Scientist: The target is bacterial 6,7-dimethyl-8-ribityllumazine synthase: MTSPKLLEGEVSARGRRIAIIAARFNDFIVASLLKGALGAWVERGGAASELAVVRVPGAFELPVAARRLAASGRYDALVALGCVIRGDTPHFEYVAGECARGLQLASLETGVPIAFGVLTVDSVEQALERAATTAGNKGGAAMESALEMAGLMARL

The starting design is a 74-residue minibinder: MSYEEVKKKAEKKVEKLRKKGIKVEEKVYKIGKKIVHVYRAVDKDGNEIIIAYESKNGKKPKLKVYKDLDVDLD

Where does it sit?

Colleague: Its strands lie across target helices that present a nonpolar patch of Phe28, Val124, Leu128 and Ala132, bordered by Ser32, Lys35 and the acidic Asp88, Glu125 and Glu129. Every structure and binding verdict here comes from computation, not experiment.

Scientist: Each trial alters the reference, meaning the best binder so far. What comes of tyrosine in place of Arg40 and isoleucine in place of Asp68?

Colleague: That ranks far lower than the start. Arg40 rests against the target's Phe28 and Ala31 and hydrogen-bonds to its Ser32, whereas Asp68 only grazes the surface. Losing arginine's flexible stem and polar tip may be the cost, but the variant has no reliable placement to inspect.

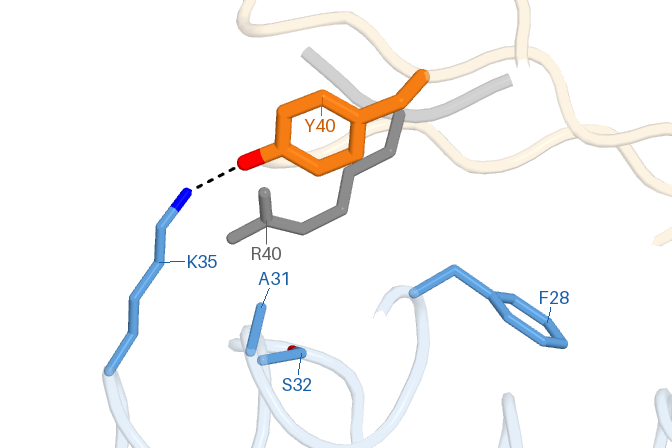
Tyrosine in place of Arg40 near target Phe28, Ala31 and Ser32, with the old side chain gray, the new one orange and the target's residues blue. Here and below, any dashes link polar atoms that lie close in one sampled model; the text counts only contacts that most of the models share.

Scientist: And arginine in place of Tyr29, with lysine in place of Glu54?

Colleague: It is expected to be a far weaker binder. Tyr29 covers target Val124, and Glu54 sits near the like-charged target Glu125. Reversing that charge looks helpful on paper, so I suspect the lost ring, though the new contacts are uncertain.

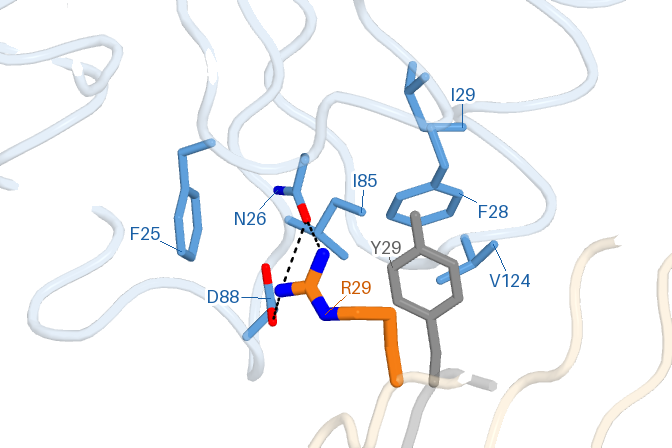
Arginine in place of Tyr29, near target Asn26, Asp88 and Val124.

Scientist: What about arginine in place of Lys34 and valine in place of Ile50?

Colleague: The pair ranks far lower. Lys34 just brushes target Ser123, while Ile50 nestles against target Leu128 and Ala132. Valine may be too short for that space, but no dependable complex emerges to confirm it.

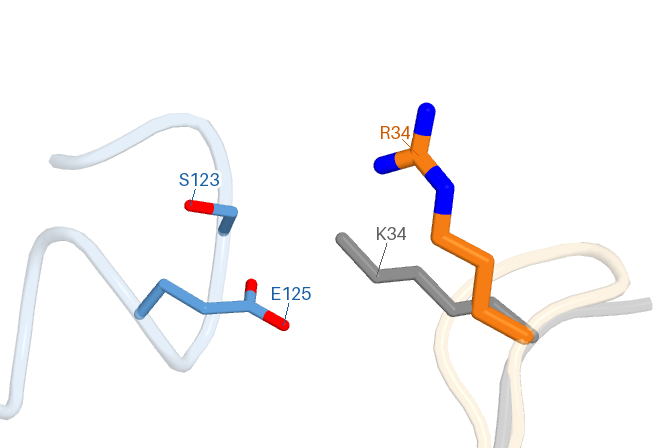
Arginine in place of Lys34, overlaid on the reference pose beside target Ser123 and Glu125.

Scientist: Serine in place of Lys56, with isoleucine in place of Gly58?

Colleague: This ranks far lower, with no clear docking position. Neither loop residue has a steady target partner in the reference, so contacts don't explain it. The loop may need a backbone shape that glycine permits.

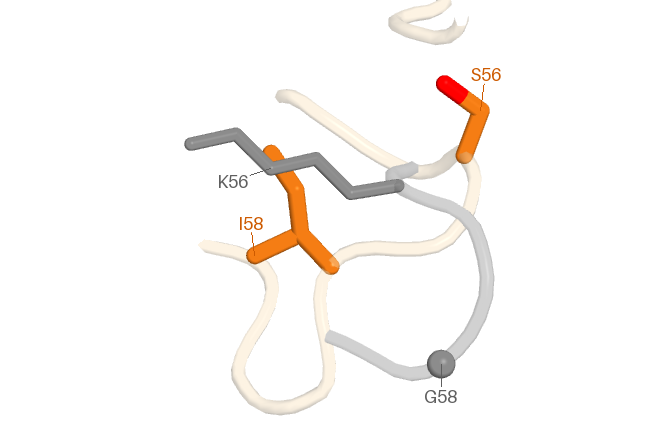
Serine in place of Lys56 and isoleucine in place of Gly58, overlaid on the reference pose.

Scientist: How about arginine in place of His37 and leucine in place of Ile50?

Colleague: It ranks about level, so the start remains the reference. Position 37 makes no lasting contact either way, and leucine meets target Leu128 and Ala132 as isoleucine does. A nonpolar side chain of equal size seems acceptable.

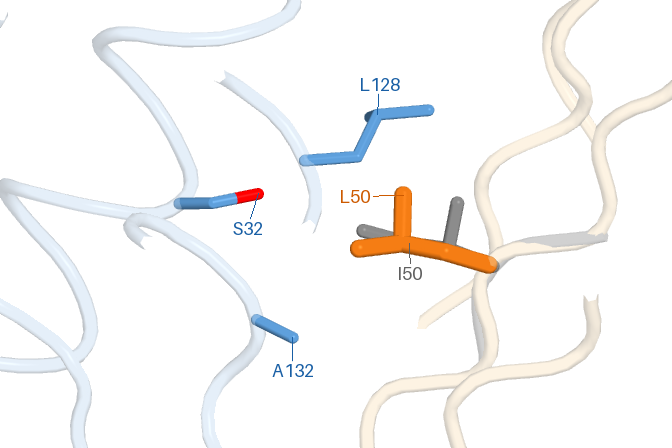
Leucine in place of Ile50, near target Leu128 and Ala132.

Scientist: Tyrosine in place of Glu26, plus arginine in place of Glu54?

Colleague: That is expected to be a weaker binder. Position 26 skims target Phe28 before and after. Arg54 removes the like-charge pairing with target Glu125 but hardly reaches it. The binder's Glu25 and Glu48 also gain packing against target Phe28 and Ser32, respectively, so the contacts leave the drop unexplained.

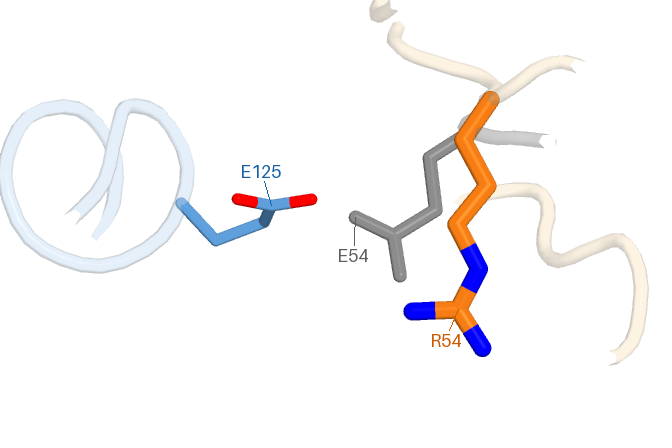
Arginine in place of Glu54, beside target Glu125.

Scientist: What of leucine in place of both Lys27 and Lys67?

Colleague: It ranks far lower and cannot be placed reliably. Lys27 lies against target Phe28, while Lys67 has no steady partner. Lysine may suit the edge of the patch by offering a hydrocarbon stem while its charge stays in water.

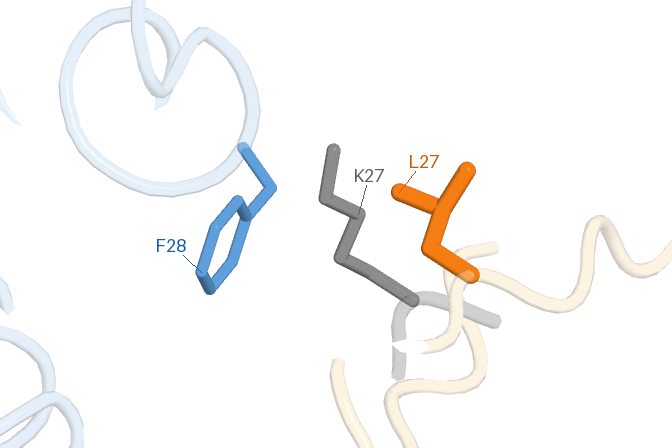
Leucine in place of Lys27, beside target Phe28.

Scientist: Threonine in place of Glu25 and aspartate in place of Glu26?

Colleague: A far weaker binder is expected, with its position unresolved. Both glutamates only graze target Phe28, which hardly accounts for so large a fall.

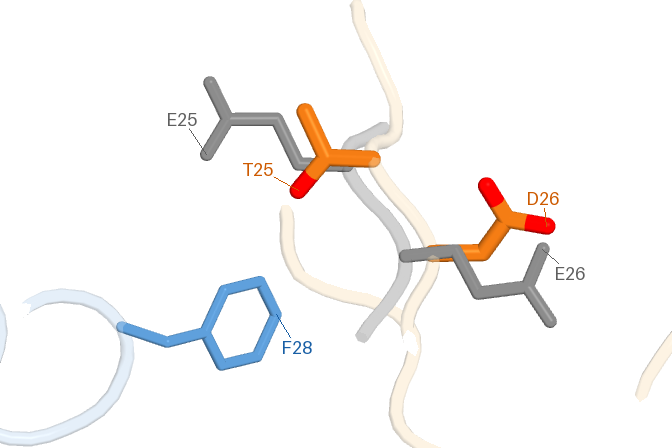
Threonine in place of Glu25 and aspartate in place of Glu26, overlaid on the reference pose near target Phe28.

Scientist: And valine in place of Ile49, with methionine in place of Ile50?

Colleague: This ranks higher, and both changes enter the reference. Position 49 has no stable target contact before or after. Met50 keeps target Leu128 and Ala132 and also reaches Phe28, while binder Tyr29 gains packing against target Asp88. Methionine's long, flexible chain plausibly links the sides of the nonpolar patch, though the trial doesn't isolate it.

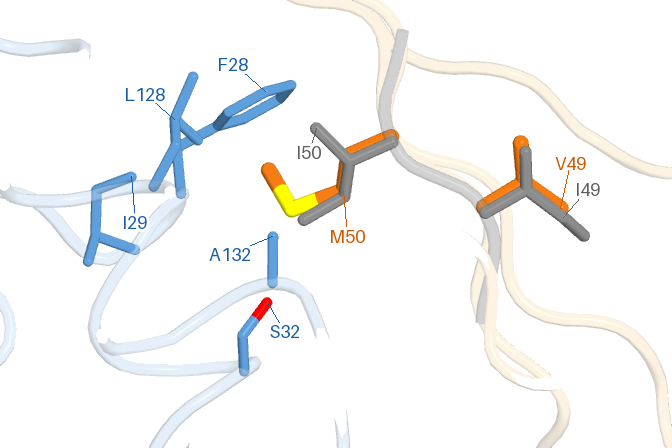
Methionine in place of Ile50 and valine in place of Ile49, with target Phe28, Leu128 and Ala132.

Scientist: From there, histidine in place of Arg40 and asparagine in place of Asp68?

Colleague: That ranks far lower, without a trustworthy pose. In this reference, Asp68 hydrogen-bonds to target Thr134, including its backbone. Asparagine may accept those bonds less well, and histidine may lack arginine's reach across target Phe28, Ala31 and Ser32.

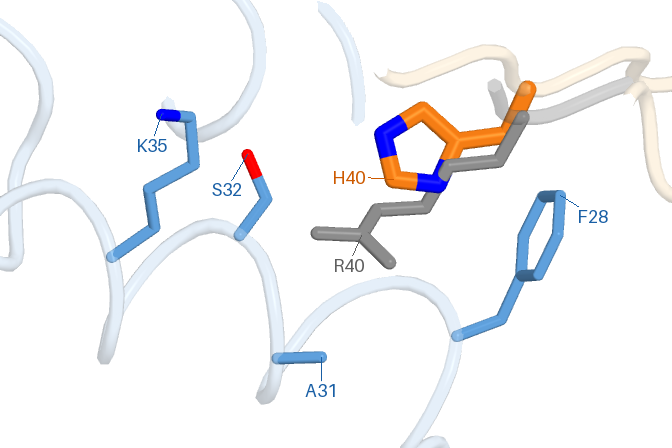
Histidine in place of Arg40, near target Phe28, Ala31 and Ser32.

Scientist: Isoleucine in place of Lys27, with valine in place of Tyr66?

Colleague: It is expected to be a far weaker binder. Lys27 leans on target Phe28, and Tyr66 spreads over target Leu128, Glu129 and Ala132. Valine probably cannot cover that area, although the variant's arrangement is uncertain and either change could matter.

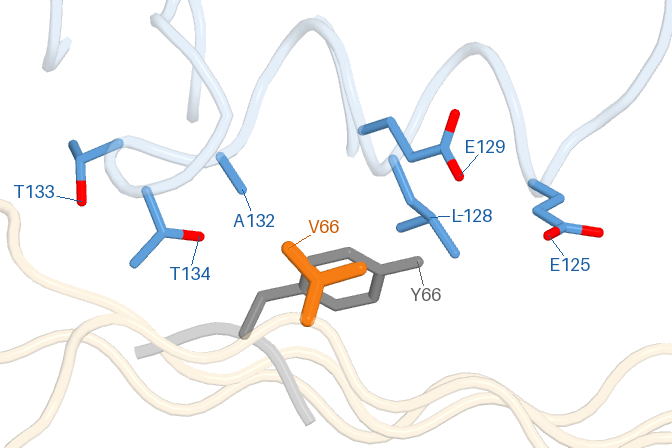
Valine in place of Tyr66, near target Leu128, Glu129 and Ala132.

Scientist: What about leucine in place of Glu26 and arginine in place of Lys67?

Colleague: The ranking is essentially unchanged, and neither is kept. Old and new side chains alike only brush the target, position 26 at its Phe28 and position 67 at its Thr133. Binder Arg40 loses its packing with target Ala31 at no evident net cost.

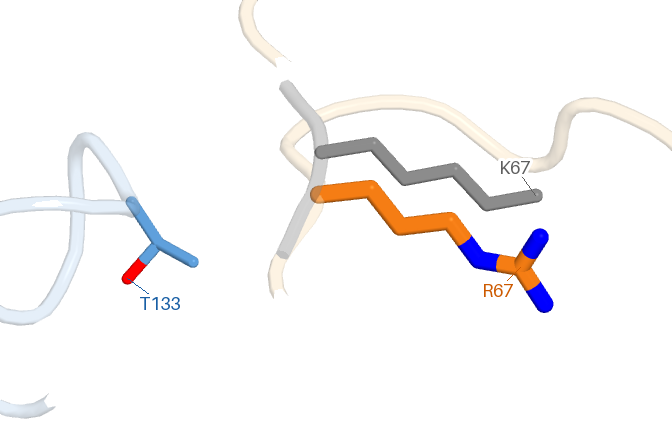
Arginine in place of Lys67, beside target Thr133.

Scientist: Tyrosine in place of Arg40 again, now with arginine in place of Lys64?

Colleague: It ranks far lower, with no convincing placement. Lys64 forms a salt bridge with target Glu125, which arginine could in principle preserve. Suspicion therefore falls on losing Arg40's contacts around target Phe28 and Ser32, though that change has never come alone.

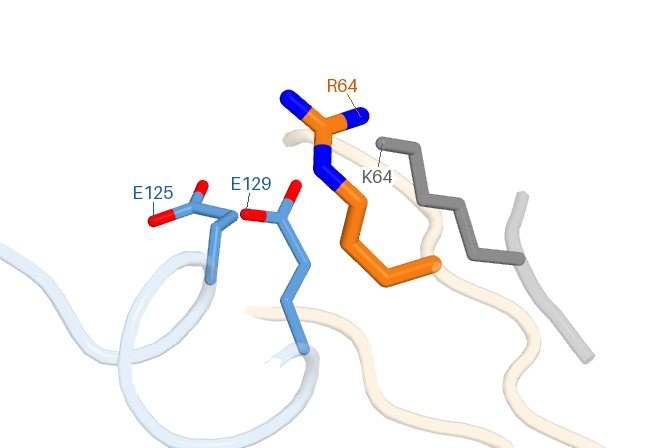
Arginine in place of Lys64, near target Glu125 and Glu129.

Scientist: Glycine in place of Ser55 and methionine in place of Leu69?

Colleague: This is expected to be a stronger binder and becomes the reference. Neither loop position holds a steady target contact before or after, so the interface offers no direct explanation. Glycine might ease a turn, but the credit belongs to the pair.

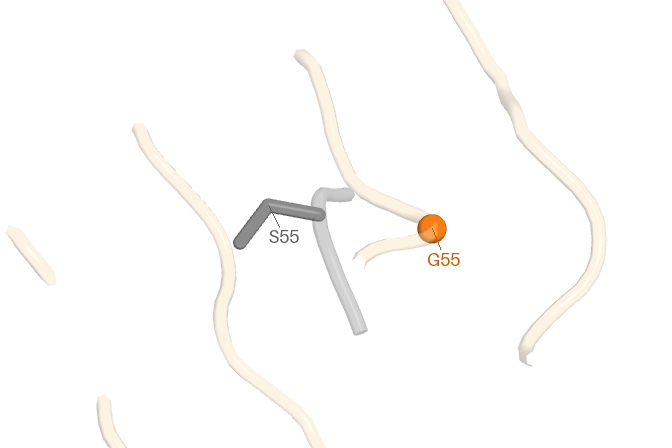
Glycine in place of Ser55, with no target residue close enough to draw.

Scientist: How about aspartate in place of Glu48 and proline in place of Lys62?

Colleague: That ranks far lower, and its docking is unclear. Glu48 hydrogen-bonds to target Ser32 and rests against target Lys35, while Lys62 makes a salt bridge with target Glu125. Proline removes that charge and may distort the strand; aspartate's share is unknown.

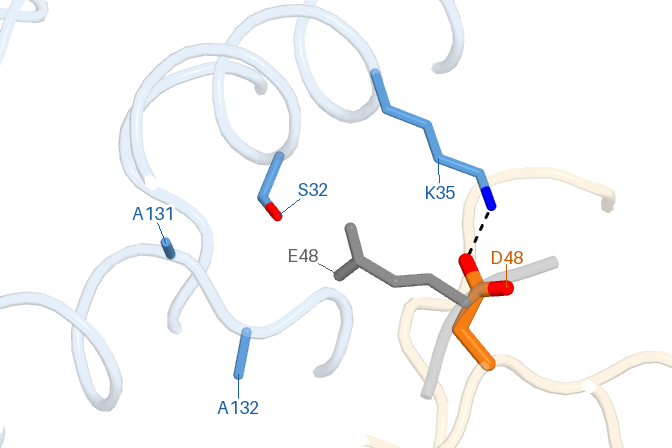
Aspartate in place of Glu48, near target Ser32 and Lys35.

Scientist: Leucine in place of Lys27, this time with histidine in place of Lys62?

Colleague: A far weaker binder is expected. Leu27 still meets target Phe28, but His62 loses the bridge to target Glu125. Binder Lys64 switches from that glutamate to target Glu129, and binder Lys34 picks up Glu125. The binder's Met50 also loses target Phe28, and its Arg40 loses target Ala31. The new bridges apparently fail to compensate.

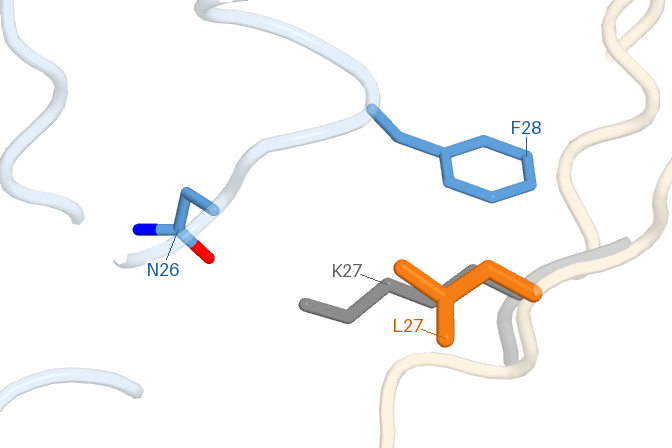
Leucine in place of Lys27, near target Asn26 and Phe28.

Scientist: Alanine in place of Tyr29, with tyrosine in place of Val38?

Colleague: It ranks far lower. Tyr29 hydrogen-bonds to target Asn26 and covers target Asp88 and Val124, and alanine keeps none of this. Tyr38 retains target Phe28 but trades Leu128 for Val124. Binder Lys64 gains packing against target Glu125, but binder Lys62 loses its bridge there and binder Glu25 leaves target Phe28. A ring on the neighboring strand seems no substitute.

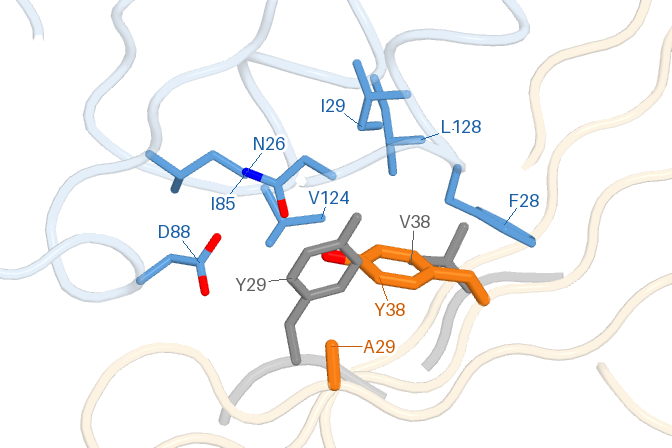
Tyrosine in place of Val38 and alanine in place of Tyr29, near target Asn26, Phe28, Val124 and Leu128.

Scientist: Phenylalanine in place of Lys27 and tyrosine in place of Glu48?

Colleague: This ranks far lower, with no credible complex. The original flexible side chains lie against target Phe28 and around target Ser32 and Lys35, respectively. Rigid rings may fit poorly at either spot.

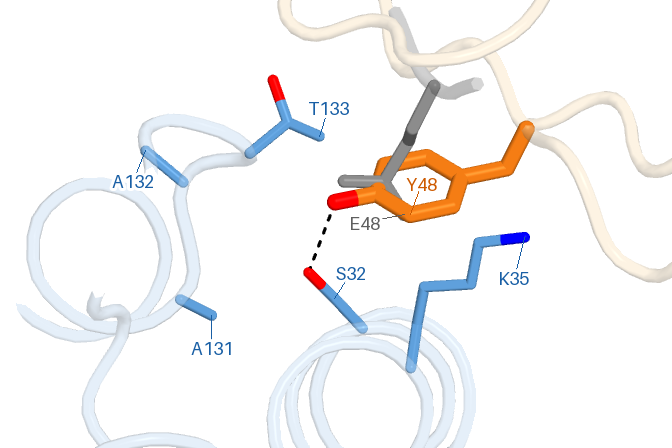
Tyrosine in place of Glu48, near target Ser32, Lys35 and Ala132.

Scientist: And glutamine in place of Ile31, with alanine in place of Glu48?

Colleague: It ranks about the same, so the reference stands. Ile31 touches target Gly87 and Asp88, whereas glutamine moves to target Ser123 and Val124, hydrogen-bonding to the latter's backbone. Ala48 gives up target Ser32 and Lys35 and merely grazes Ala132. Binder Lys64 gains a bridge to target Glu129, while binder Tyr66 loses target Thr133. Either gains offset losses, or Glu48 matters less than its contacts suggest.

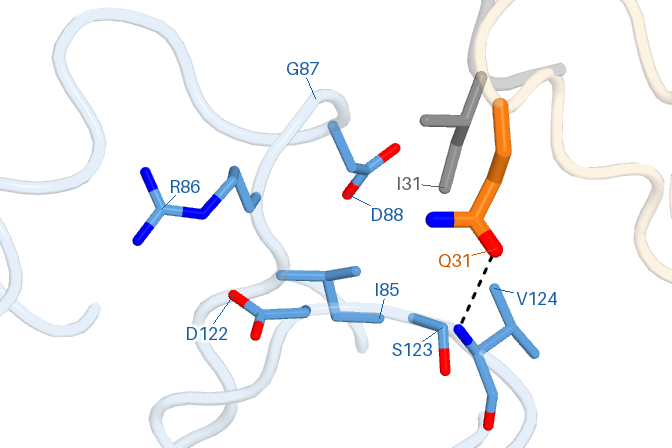
Glutamine in place of Ile31, near target Gly87, Asp88, Ser123 and Val124.

Scientist: Which design is best overall?

Colleague: The one with valine in place of Ile49, methionine in place of Ile50, glycine in place of Ser55 and methionine in place of Leu69. It ranks far higher than the start, and its interface is confidently predicted: MSYEEVKKKAEKKVEKLRKKGIKVEEKVYKIGKKIVHVYRAVDKDGNEVMIAYEGKNGKKPKLKVYKDMDVDLD

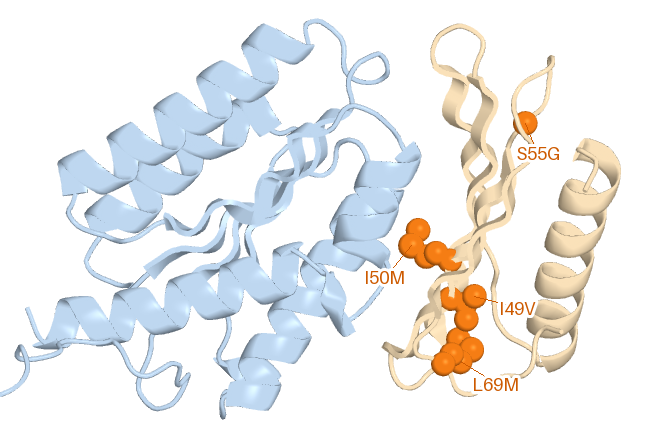
The final complex, with the target pale blue, the binder pale orange and side chains that differ from the start as orange spheres.

Scientist: So what does this target want from a binder?

Colleague: The predictions favor covering its Phe28, Val124, Leu128 and Ala132 with nonpolar side chains at binder positions 36, 38 and 50, the last preferably methionine, flanked by tyrosines at 29 and 66. They favor long, charge-tipped Lys27 and Arg40 against target Phe28, with the arginine also reaching target Ser32. At the rim, the best model pairs binder Lys62 and Lys64 with target Glu125, and binder Asp68 with target Thr134.

Because the changes come in pairs, the warnings are inferences. On the binder, the predictions disfavor replacing Lys27, Arg40 or Lys62, shrinking positions 29, 50 or 66, and adding rings at 38 or 48. Designs that reverse Glu54's charge show no gain, and the loops seem to matter even away from the target, with glycine at 55 and 58 in the favored design.